Editing an antibody Fv against a DUF2249 domain-containing protein

The binder covers a largely helical surface, plus a neighbouring strand edge, on a DUF2249 domain-containing protein from Oceanospirillales. All structures and outcomes here are computational predictions, and none has been measured experimentally.

Target: MAAIELDLSELEPPQPWEQVVEQLPRLNQGDWLQLWHHRDPIPLWGLLDRLQLQYRCLARETLSPALAATLGNPPSRARYWVLVWNPADPVVAEQCLALLSR

Starting Fv: VH: EVQLQQSGAELVKPGASVKLSCTASGFTYTVTKDHWVKQRPEQGLEWIGRIIQQVDNIKYDPKFQGKATITADTSSNAAYLQLSSLTSEDTAVYFCARLKGKKDYWGQGTLVTVSS VL: DIVLTQSPASLAVSLGQRATISCRASESFSSNGISYMHWYQQKPGQPPKLLIYRASNLQSGIPTRFSGSGSRTDFTLTINPVEADDVATYYCQQEQTSGTAFGGGTKLEIK

Co-folded model of the target and the binder:
């Protein structure tokens, strides 16, 4: 059980989409996904909804001090942080919600 | 439990095409990644490509672009590998695999023999 | 372009001794310190069988005499002690966002 971290902030379409898609099968195995992105990845939400995954997208400037300290130094071009998890896994869901409440 | 059943051996002529199948049985819960792997006689494993059926997303090793075509049929829980313009270099066992990190499923392999 | 270089290509080891198989990746792929390098065993006429996943995790049902270590680009499979049932070919495999690759294989024999 671990966070899968992707820095998408230097990538152009379709590369961010393809990198996320490549990792989605691992969410079956107690992992969750954390993304840094340079823009709001609006096309991703339809995909995640269809696959019955949960997510939160936070603008970098809206991260709480506690969460920001936990995440460390974001990539210089990142403007958004995205968390994606499988809600059918209660252990992962509890951990992701705890992370978000910091 | 998931099992992968592959189609039977093929004996084909050079220049022809062949389509191999891999059918999953058992419970399928979420997004899956189905791989195709080539193994020539007494040689190592070569990754051909993979499909993520639930999002219809396909990637190939550049070496197999133009040679291999991966498709799937979600209604029958099957993946397919089509090989075109066959030569003796295509004589190999072809495996399908569903690689889930902590638990892998492999088909039994399909032998393709290209007779010159 | 993922390239995995395994060494040695073949290895002969006495029963009861240690076998060490090396895999070097041309590029690393990791997340939170997790390396997506896996080790497989293959016997003639059979599909590959997963031994070690994510560099060092022993697959369920695999004897504890198999172990994996390494990080980034350098990985090792260790079999200690070697038993007769271990005669097989061993492959490393790395997952990356650009695709996946297998190493060239290492044949293990009993001398």
């Amino acid at each position: 059980m671990a966070a899968i971290e992707l820095d998408l902030s230097e990538l152009e379409p379709p590369q961010p989409w393809e990198q996320v898609v490549e990792q989605l099968p691992r969410l079956n195995q107690g992992d969750w996904l954390q993304l840094w992105h340079h823009r709001d990845p609006i096309p991703l939400w339809g995909l995640l909804d269809r696959l019955q995954l949960q997510y939160r997208c936070l603008a970098r400037e809206t991260l709480s001090p506690a969460l920001a300290a936990t995440l460390g130094n974001p990539p210089s071009r990142a403007r958004y942080w995205v968390l994606v998890w499988n809600p059918a896994d209660p252990v992962v869901a509890e951990q992701c919600l705890a992370l978000l409440s910091r | 439990e998931v099992q992968l059943q592959q189609s039977g051996a093929e004996l084909v002529k050079p220049g022809a095409s062949v389509k191999l199948s891999c059918t999953a049985s058992g419970f399928t819960y979420t997004v899956t990644k189905d791989h195709w792997v080539k193994q020539r006689p007494e040689q190592g494993l070569e990754w051909i490509g993979r499909i993520i059926q639930q999002v219809d997303n396909i990637k190939y090793d550049p070496k197999f672009q133009g040679k291999a075509t991966i498709t799937a049929d979600t209604s029958s829980n099957a993946a397919y590998l089509q090989l075109s313009s066959l030569t003796s270099e295509d004589t190999a066992v072809y495996f399908c695999a569903r690689l889930k990190g902590k638990k892998d499923y492999w088909g039994q392999g399909t032998l393709v023999t290209v007779s010159s | 372009d993922i390239v995995l270089t395994q060494s040695p290509a073949s290895l002969a080891v006495s029963l009861g001794q240690r076998a060490t198989i090396s895999c070097r990746a041309s590029e690393s792929f990791s997340s939170n310190g997790i390396s997506y390098m896996h080790w497989y065993q293959q016997k003639p006429g059979q599909p590959p069988k997963l031994l070690i996943y994510r560099a060092s995790n022993l697959q369920s049902g695999i004897p504890t005499r198999f172990s994996g270590s390494g990080s980034r680009t350098d990985f090792t499979l260790t079999i200690n002690p070697v038993e007769a049932d271990d005669v097989a070919t061993y492959y490393c495999q790395q997952e990356q966002t650009s695709g996946t690759a297998f190493g060239g294989g290492t044949k293990l024999e009993i001398k």

H: and L: mark the binder's heavy and light chains, and unprefixed residues are the target's. Numbering runs sequentially along each chain. Initially, the heavy chain meets V21, E22, L24, P25 and N28, while the light chain reaches Q19, R26 and the N-terminal strand. Each mutant is built on, and compared with, the best design so far.

The interface after H:K102R + L:Q96S is plausibly more stable. In CDR-H3, the lysine only grazes M1 and Q29, whereas the arginine forms a salt bridge with D31 and hydrogen-bonds to Q29 through its backbone. Position L:96 brushes E22 either way. Arginine's reach may explain the gain, though the edits are not separated. Both are kept.

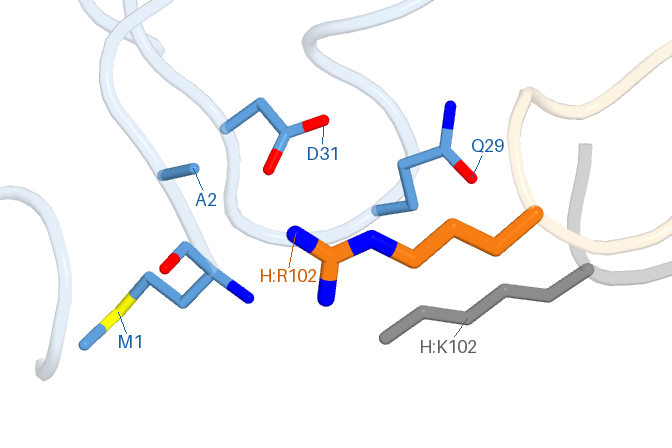
H:K102R near M1, Q29 and D31, with the old side chain gray, the new one orange and target residues blue. Only one of the repeated predictions is pictured each time, with dashes for its possible hydrogen bonds; a bond that most other predictions lack is treated as absent in the text.

For H:V31G + L:T97Q, the predicted call is much worse. H:V31 in CDR-H1 rests against L24, P25 and L51, and L:T97 in CDR-L3 against Q19. The mutant has no reliable pose, but glycine would presumably leave that hydrophobic patch uncovered. Neither edit stays.

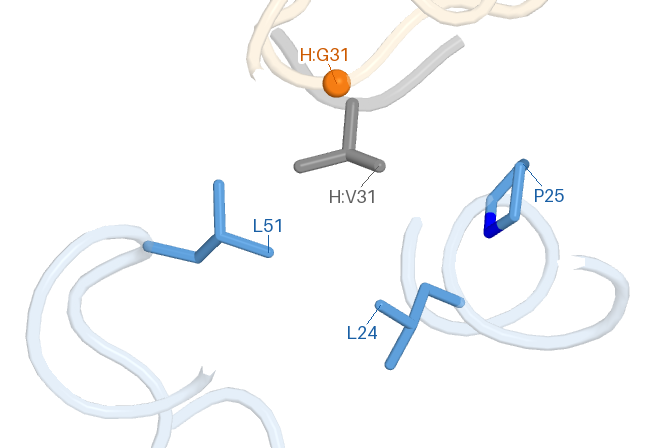
H:V31G laid onto the earlier pose, beside L24, P25 and L51.

With H:R102L + L:R54K, predicted binding drops sharply, and the pair is discarded. Both arginines form salt bridges with D31, although L:R54 in CDR-L2 also lies near the like-charged R26. The model cannot place this mutant confidently. Leucine cannot pair with aspartate, and the shorter lysine may not compensate.

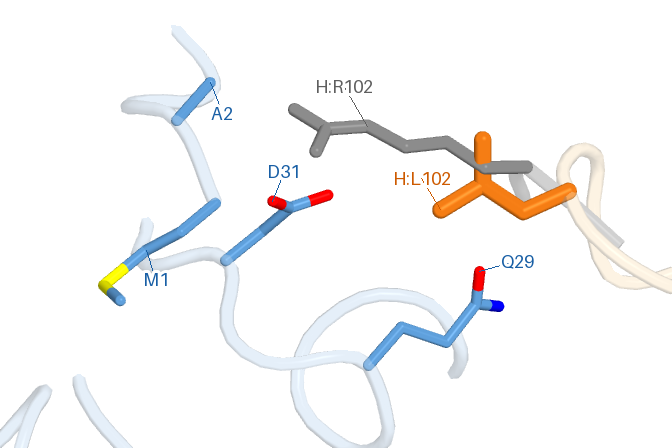
H:R102L with M1, A2, Q29 and D31.

H:Y29F + L:S96K plausibly gives a far less stable interface and is set aside. H:Y29 in CDR-H1 has no consistent target contact at this stage, and L:S96 only skims E22. No dependable pose emerges, and the old contacts don't explain the loss.

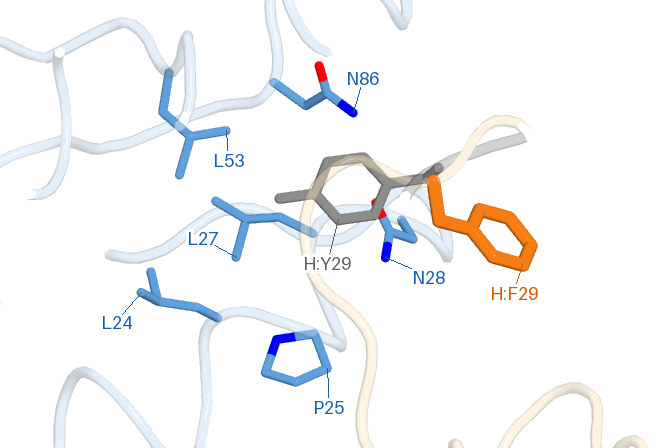
H:Y29F near L24, P25, N28 and N86.

The computed call on H:Y29L + H:Q54K is much worse, so neither is retained. H:Q54 in CDR-H2 hydrogen-bonds to R50 through its backbone, and the mutant's placement is uncertain. A lysine might be repelled by R50, or losing the ring at H:29 might unsettle CDR-H1.

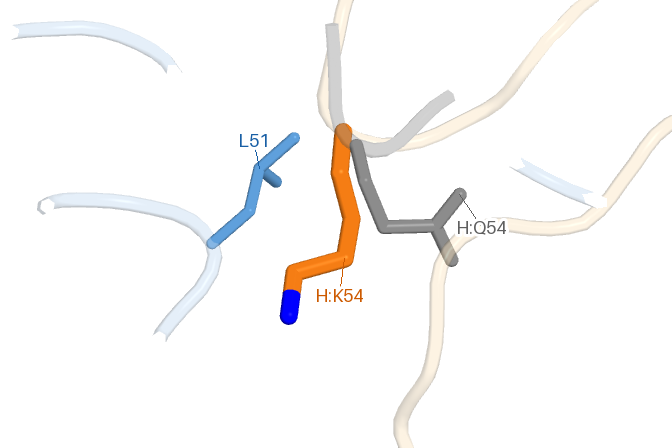
H:Q54K next to L51.

For H:N57I + L:T97Q, the expected change in binding is a large decrease. The original residues lie against V21 and Q19, respectively, and the mutant finds no convincing pose. Both mutants containing L:T97Q fare badly, which makes it suspect, but each has another edit. This pair is dropped.

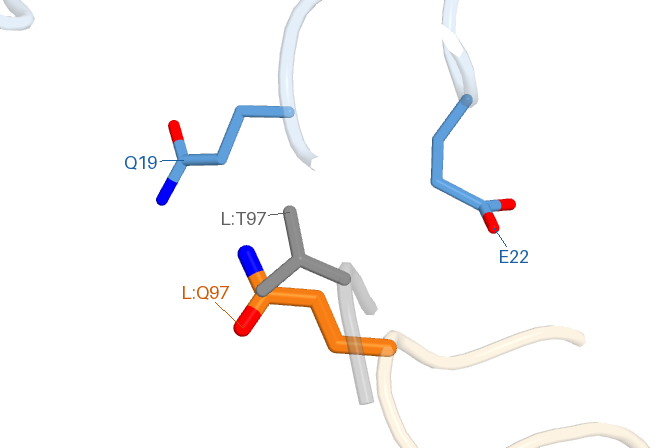
L:T97Q beside Q19 and E22.

After H:Q54N + H:G101P, the interface is plausibly much less stable, and the best design so far stands. H:Q54 bonds to R50 through its backbone, while H:G101 lightly touches R26 and Q29. Without a trustworthy new pose, I can only suggest that proline restricts a CDR-H3 backbone that needs glycine's freedom.

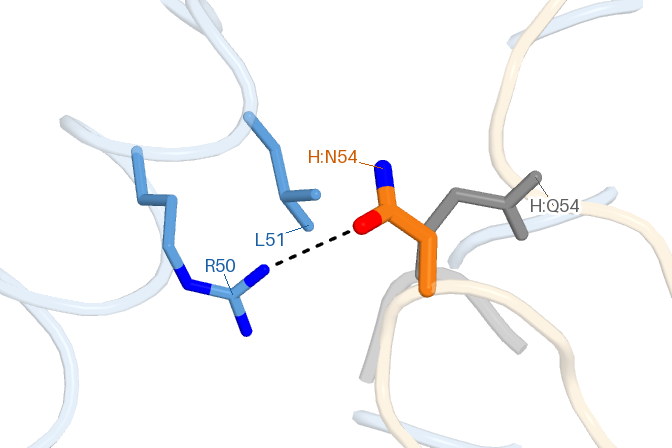
H:Q54N with R50 and L51.

H:K33M + L:G33I gets a predicted call of much better. The CDR-H1 lysine has a salt bridge to E22 and a hydrogen bond to its backbone. Methionine gives those up and lies against E22 and P25. In CDR-L1, isoleucine just reaches Q19, where glycine has no lasting contact. Meanwhile H:K100 gains a salt bridge to E22 and packing against P25, and H:K59 loses its bridge to E22. My reading is that a nonpolar side chain suits P25 while other residues satisfy the charge, though either edit could be responsible. Both carry forward.

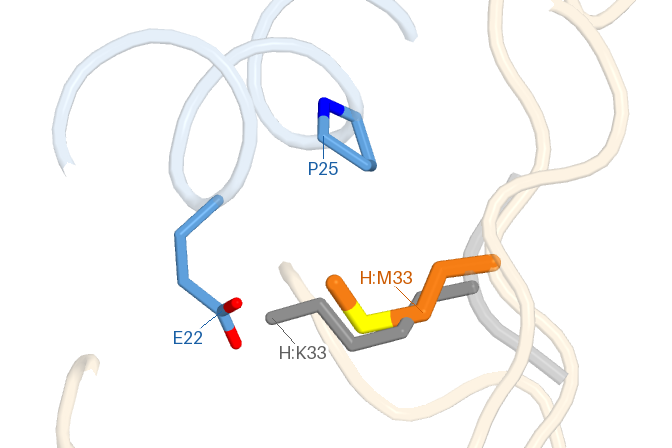
H:K33M against E22 and P25.

Predicted binding is essentially unchanged by L:S31K + L:T97I. The CDR-L1 lysine grazes E10, where serine has no stable contact. At L:97, packing shifts from Q19 and E22 to E18 and Q19, and H:K59 regains its bridge to E22. This looks like an even trade, and the pair is not adopted.

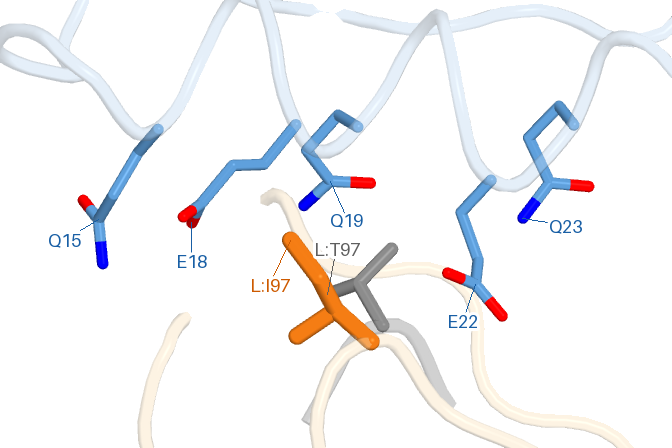
L:T97I among Q15, E18, Q19 and E22.

The interface with H:I52R + H:V55W is plausibly far less stable. These compact CDR-H2 residues sit against V21 and L47, respectively, and the model settles on no clear pose for their replacements. Added charge and bulk probably fit this hydrophobic surface poorly. Both edits are rejected.

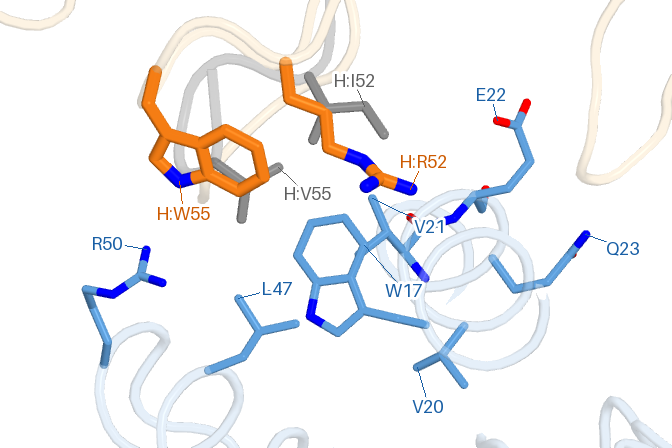
H:V55W and H:I52R laid onto the earlier pose, near W17, V21, L47 and R50.

On H:G101Y + L:S96P, the model's call is much worse, and neither goes forward. Tyrosine packs against R26, which glycine only brushes, but proline loses serine's light touch on E22, and H:K103 loses its backbone hydrogen bond to Q29. Like proline at H:101 earlier, tyrosine may disturb the shape of CDR-H3.

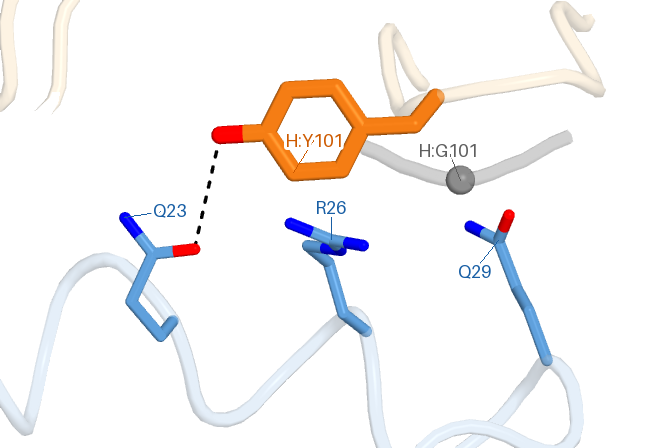
H:G101Y beside Q23, R26 and Q29.

H:Y29M + H:R102A brings a large decrease in predicted binding and is abandoned. By now H:Y29 lies against N28 and hydrogen-bonds to Q29, and methionine keeps only the packing. Alanine gives up the arginine's salt bridge to D31, hydrogen bonds to Q29 and contact with M1. Stripping polar contacts from both sides of Q29 is a likely cause.

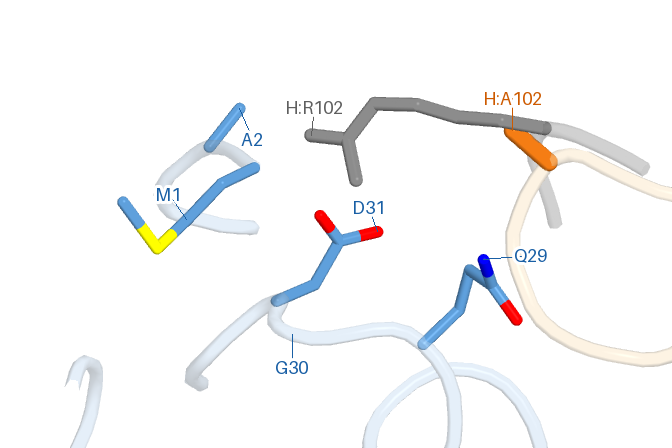
H:R102A near M1, Q29, G30 and D31.

With H:K100R + L:T97I, the interface is plausibly more stable. Arginine in CDR-H3 keeps the E22 salt bridge and P25 packing, and a backbone hydrogen bond to R26 replaces the lysine's like-charge approach to that residue. Isoleucine spans Q15, E18 and Q19, where threonine covers Q19 and E22. L:N32 also gains hydrogen bonds to D7, though H:V31 leaves L51 and H:I52 leaves V21. The earlier neutral mutant with L:T97I hints that arginine matters more, without isolating it. Both edits join the best design so far.

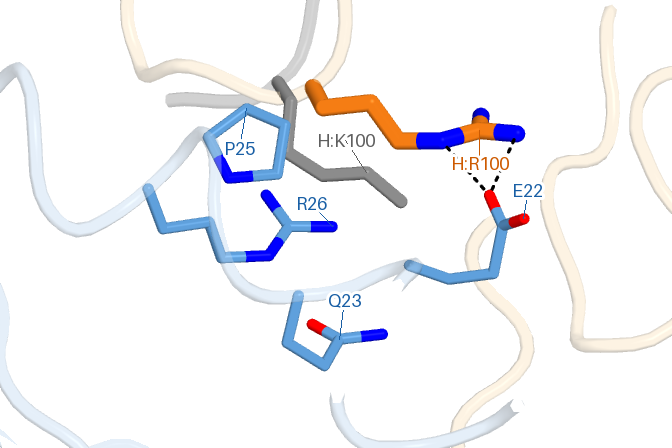
H:K100R with E22, Q23, P25 and R26.

The predicted call for H:K103S + L:I34T is much worse. Serine loses the backbone hydrogen bond that H:K103 makes to Q29. L:I34 in CDR-L1 packs against L6 and Q23 and bonds to Q19 through its backbone, whereas threonine just hydrogen-bonds to the E5 backbone. That seems a poor exchange for hydrophobic cover of L6. Neither edit is kept.

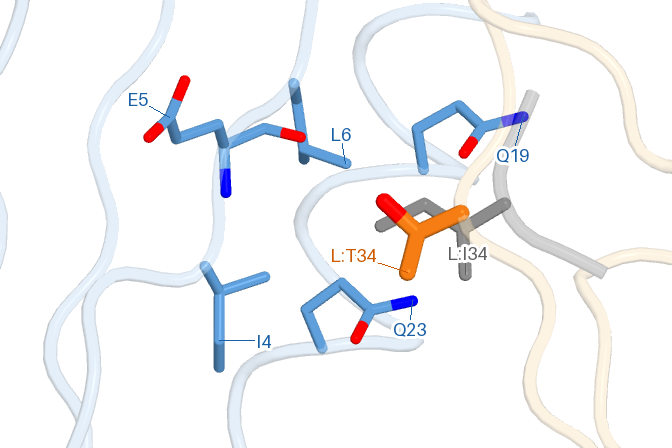
L:I34T among I4, E5, L6, Q19 and Q23.

Expected binding falls steeply with H:N57L + L:N32E, so this pair is left out. Leucine packs against V21, which asparagine only grazes. However, L:N32 hydrogen-bonds to D7 and Q19 and rests against L11, and glutamate holds no steady contact at all. Repulsion from D7 is a reasonable guess.

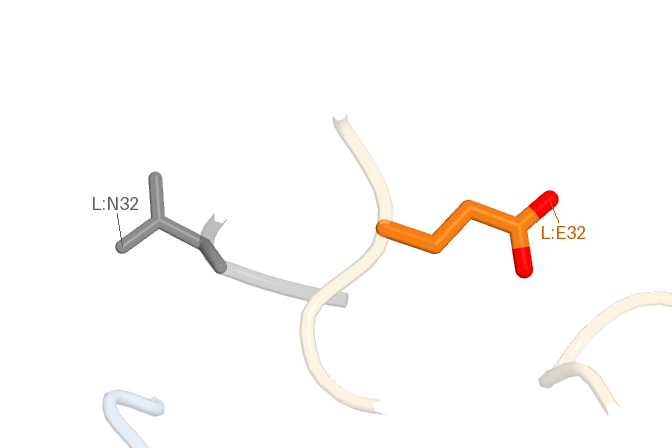
L:N32E with the old binder laid onto the new pose, where no target residue is close enough to draw.

The best design overall carries H:K33M + H:K100R + H:K102R + L:G33I + L:Q96S + L:T97I. It is predicted to bind far better than the starting Fv, with a confidently modelled interface.

Final Fv: VH: EVQLQQSGAELVKPGASVKLSCTASGFTYTVTMDHWVKQRPEQGLEWIGRIIQQVDNIKYDPKFQGKATITADTSSNAAYLQLSSLTSEDTAVYFCARLRGRKDYWGQGTLVTVSS VL: DIVLTQSPASLAVSLGQRATISCRASESFSSNIISYMHWYQQKPGQPPKLLIYRASNLQSGIPTRFSGSGSRTDFTLTINPVEADDVATYYCQQESISGTAFGGGTKLEIK

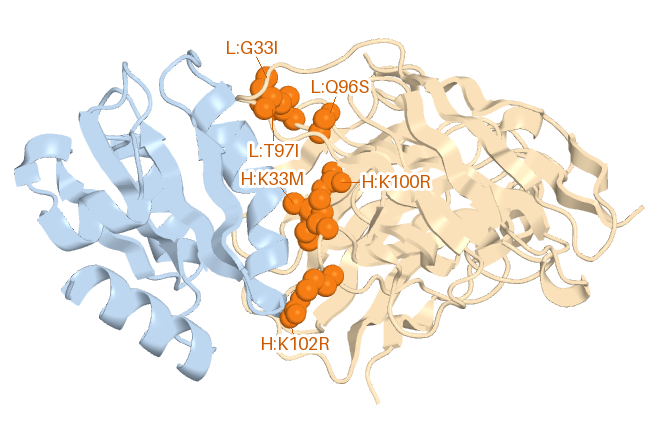
The whole final complex, with the target pale blue, the binder pale orange and the changed side chains as orange spheres.

For this target, the predictions favor modestly sized hydrophobic residues on the helices: H:V31 on L24, H:M33 on P25, H:V55 on L47 and L51, and L:I97 along Q15, E18 and Q19. Charges pair up around them, with H:R50 and H:R100 at E22 and L:E95 at R26. H:Y29 and the backbones of H:R102 and H:K103 hydrogen-bond to Q29, although the H:R102 bridge to D31 is absent from the final model. CDR-L1 does well with a neutral hydrogen bonder, L:N32, at D7, and with isoleucines at L:33 and L:34 over L11 and L6.

Because every edit comes paired, the warnings are tentative. The predictions argue against replacing H:Y29 or H:G101, shrinking H:V31 or H:R102, putting bulk or positive charge on the hydrophobic face of CDR-H2, using glutamine at L:97, and placing an acid near D7.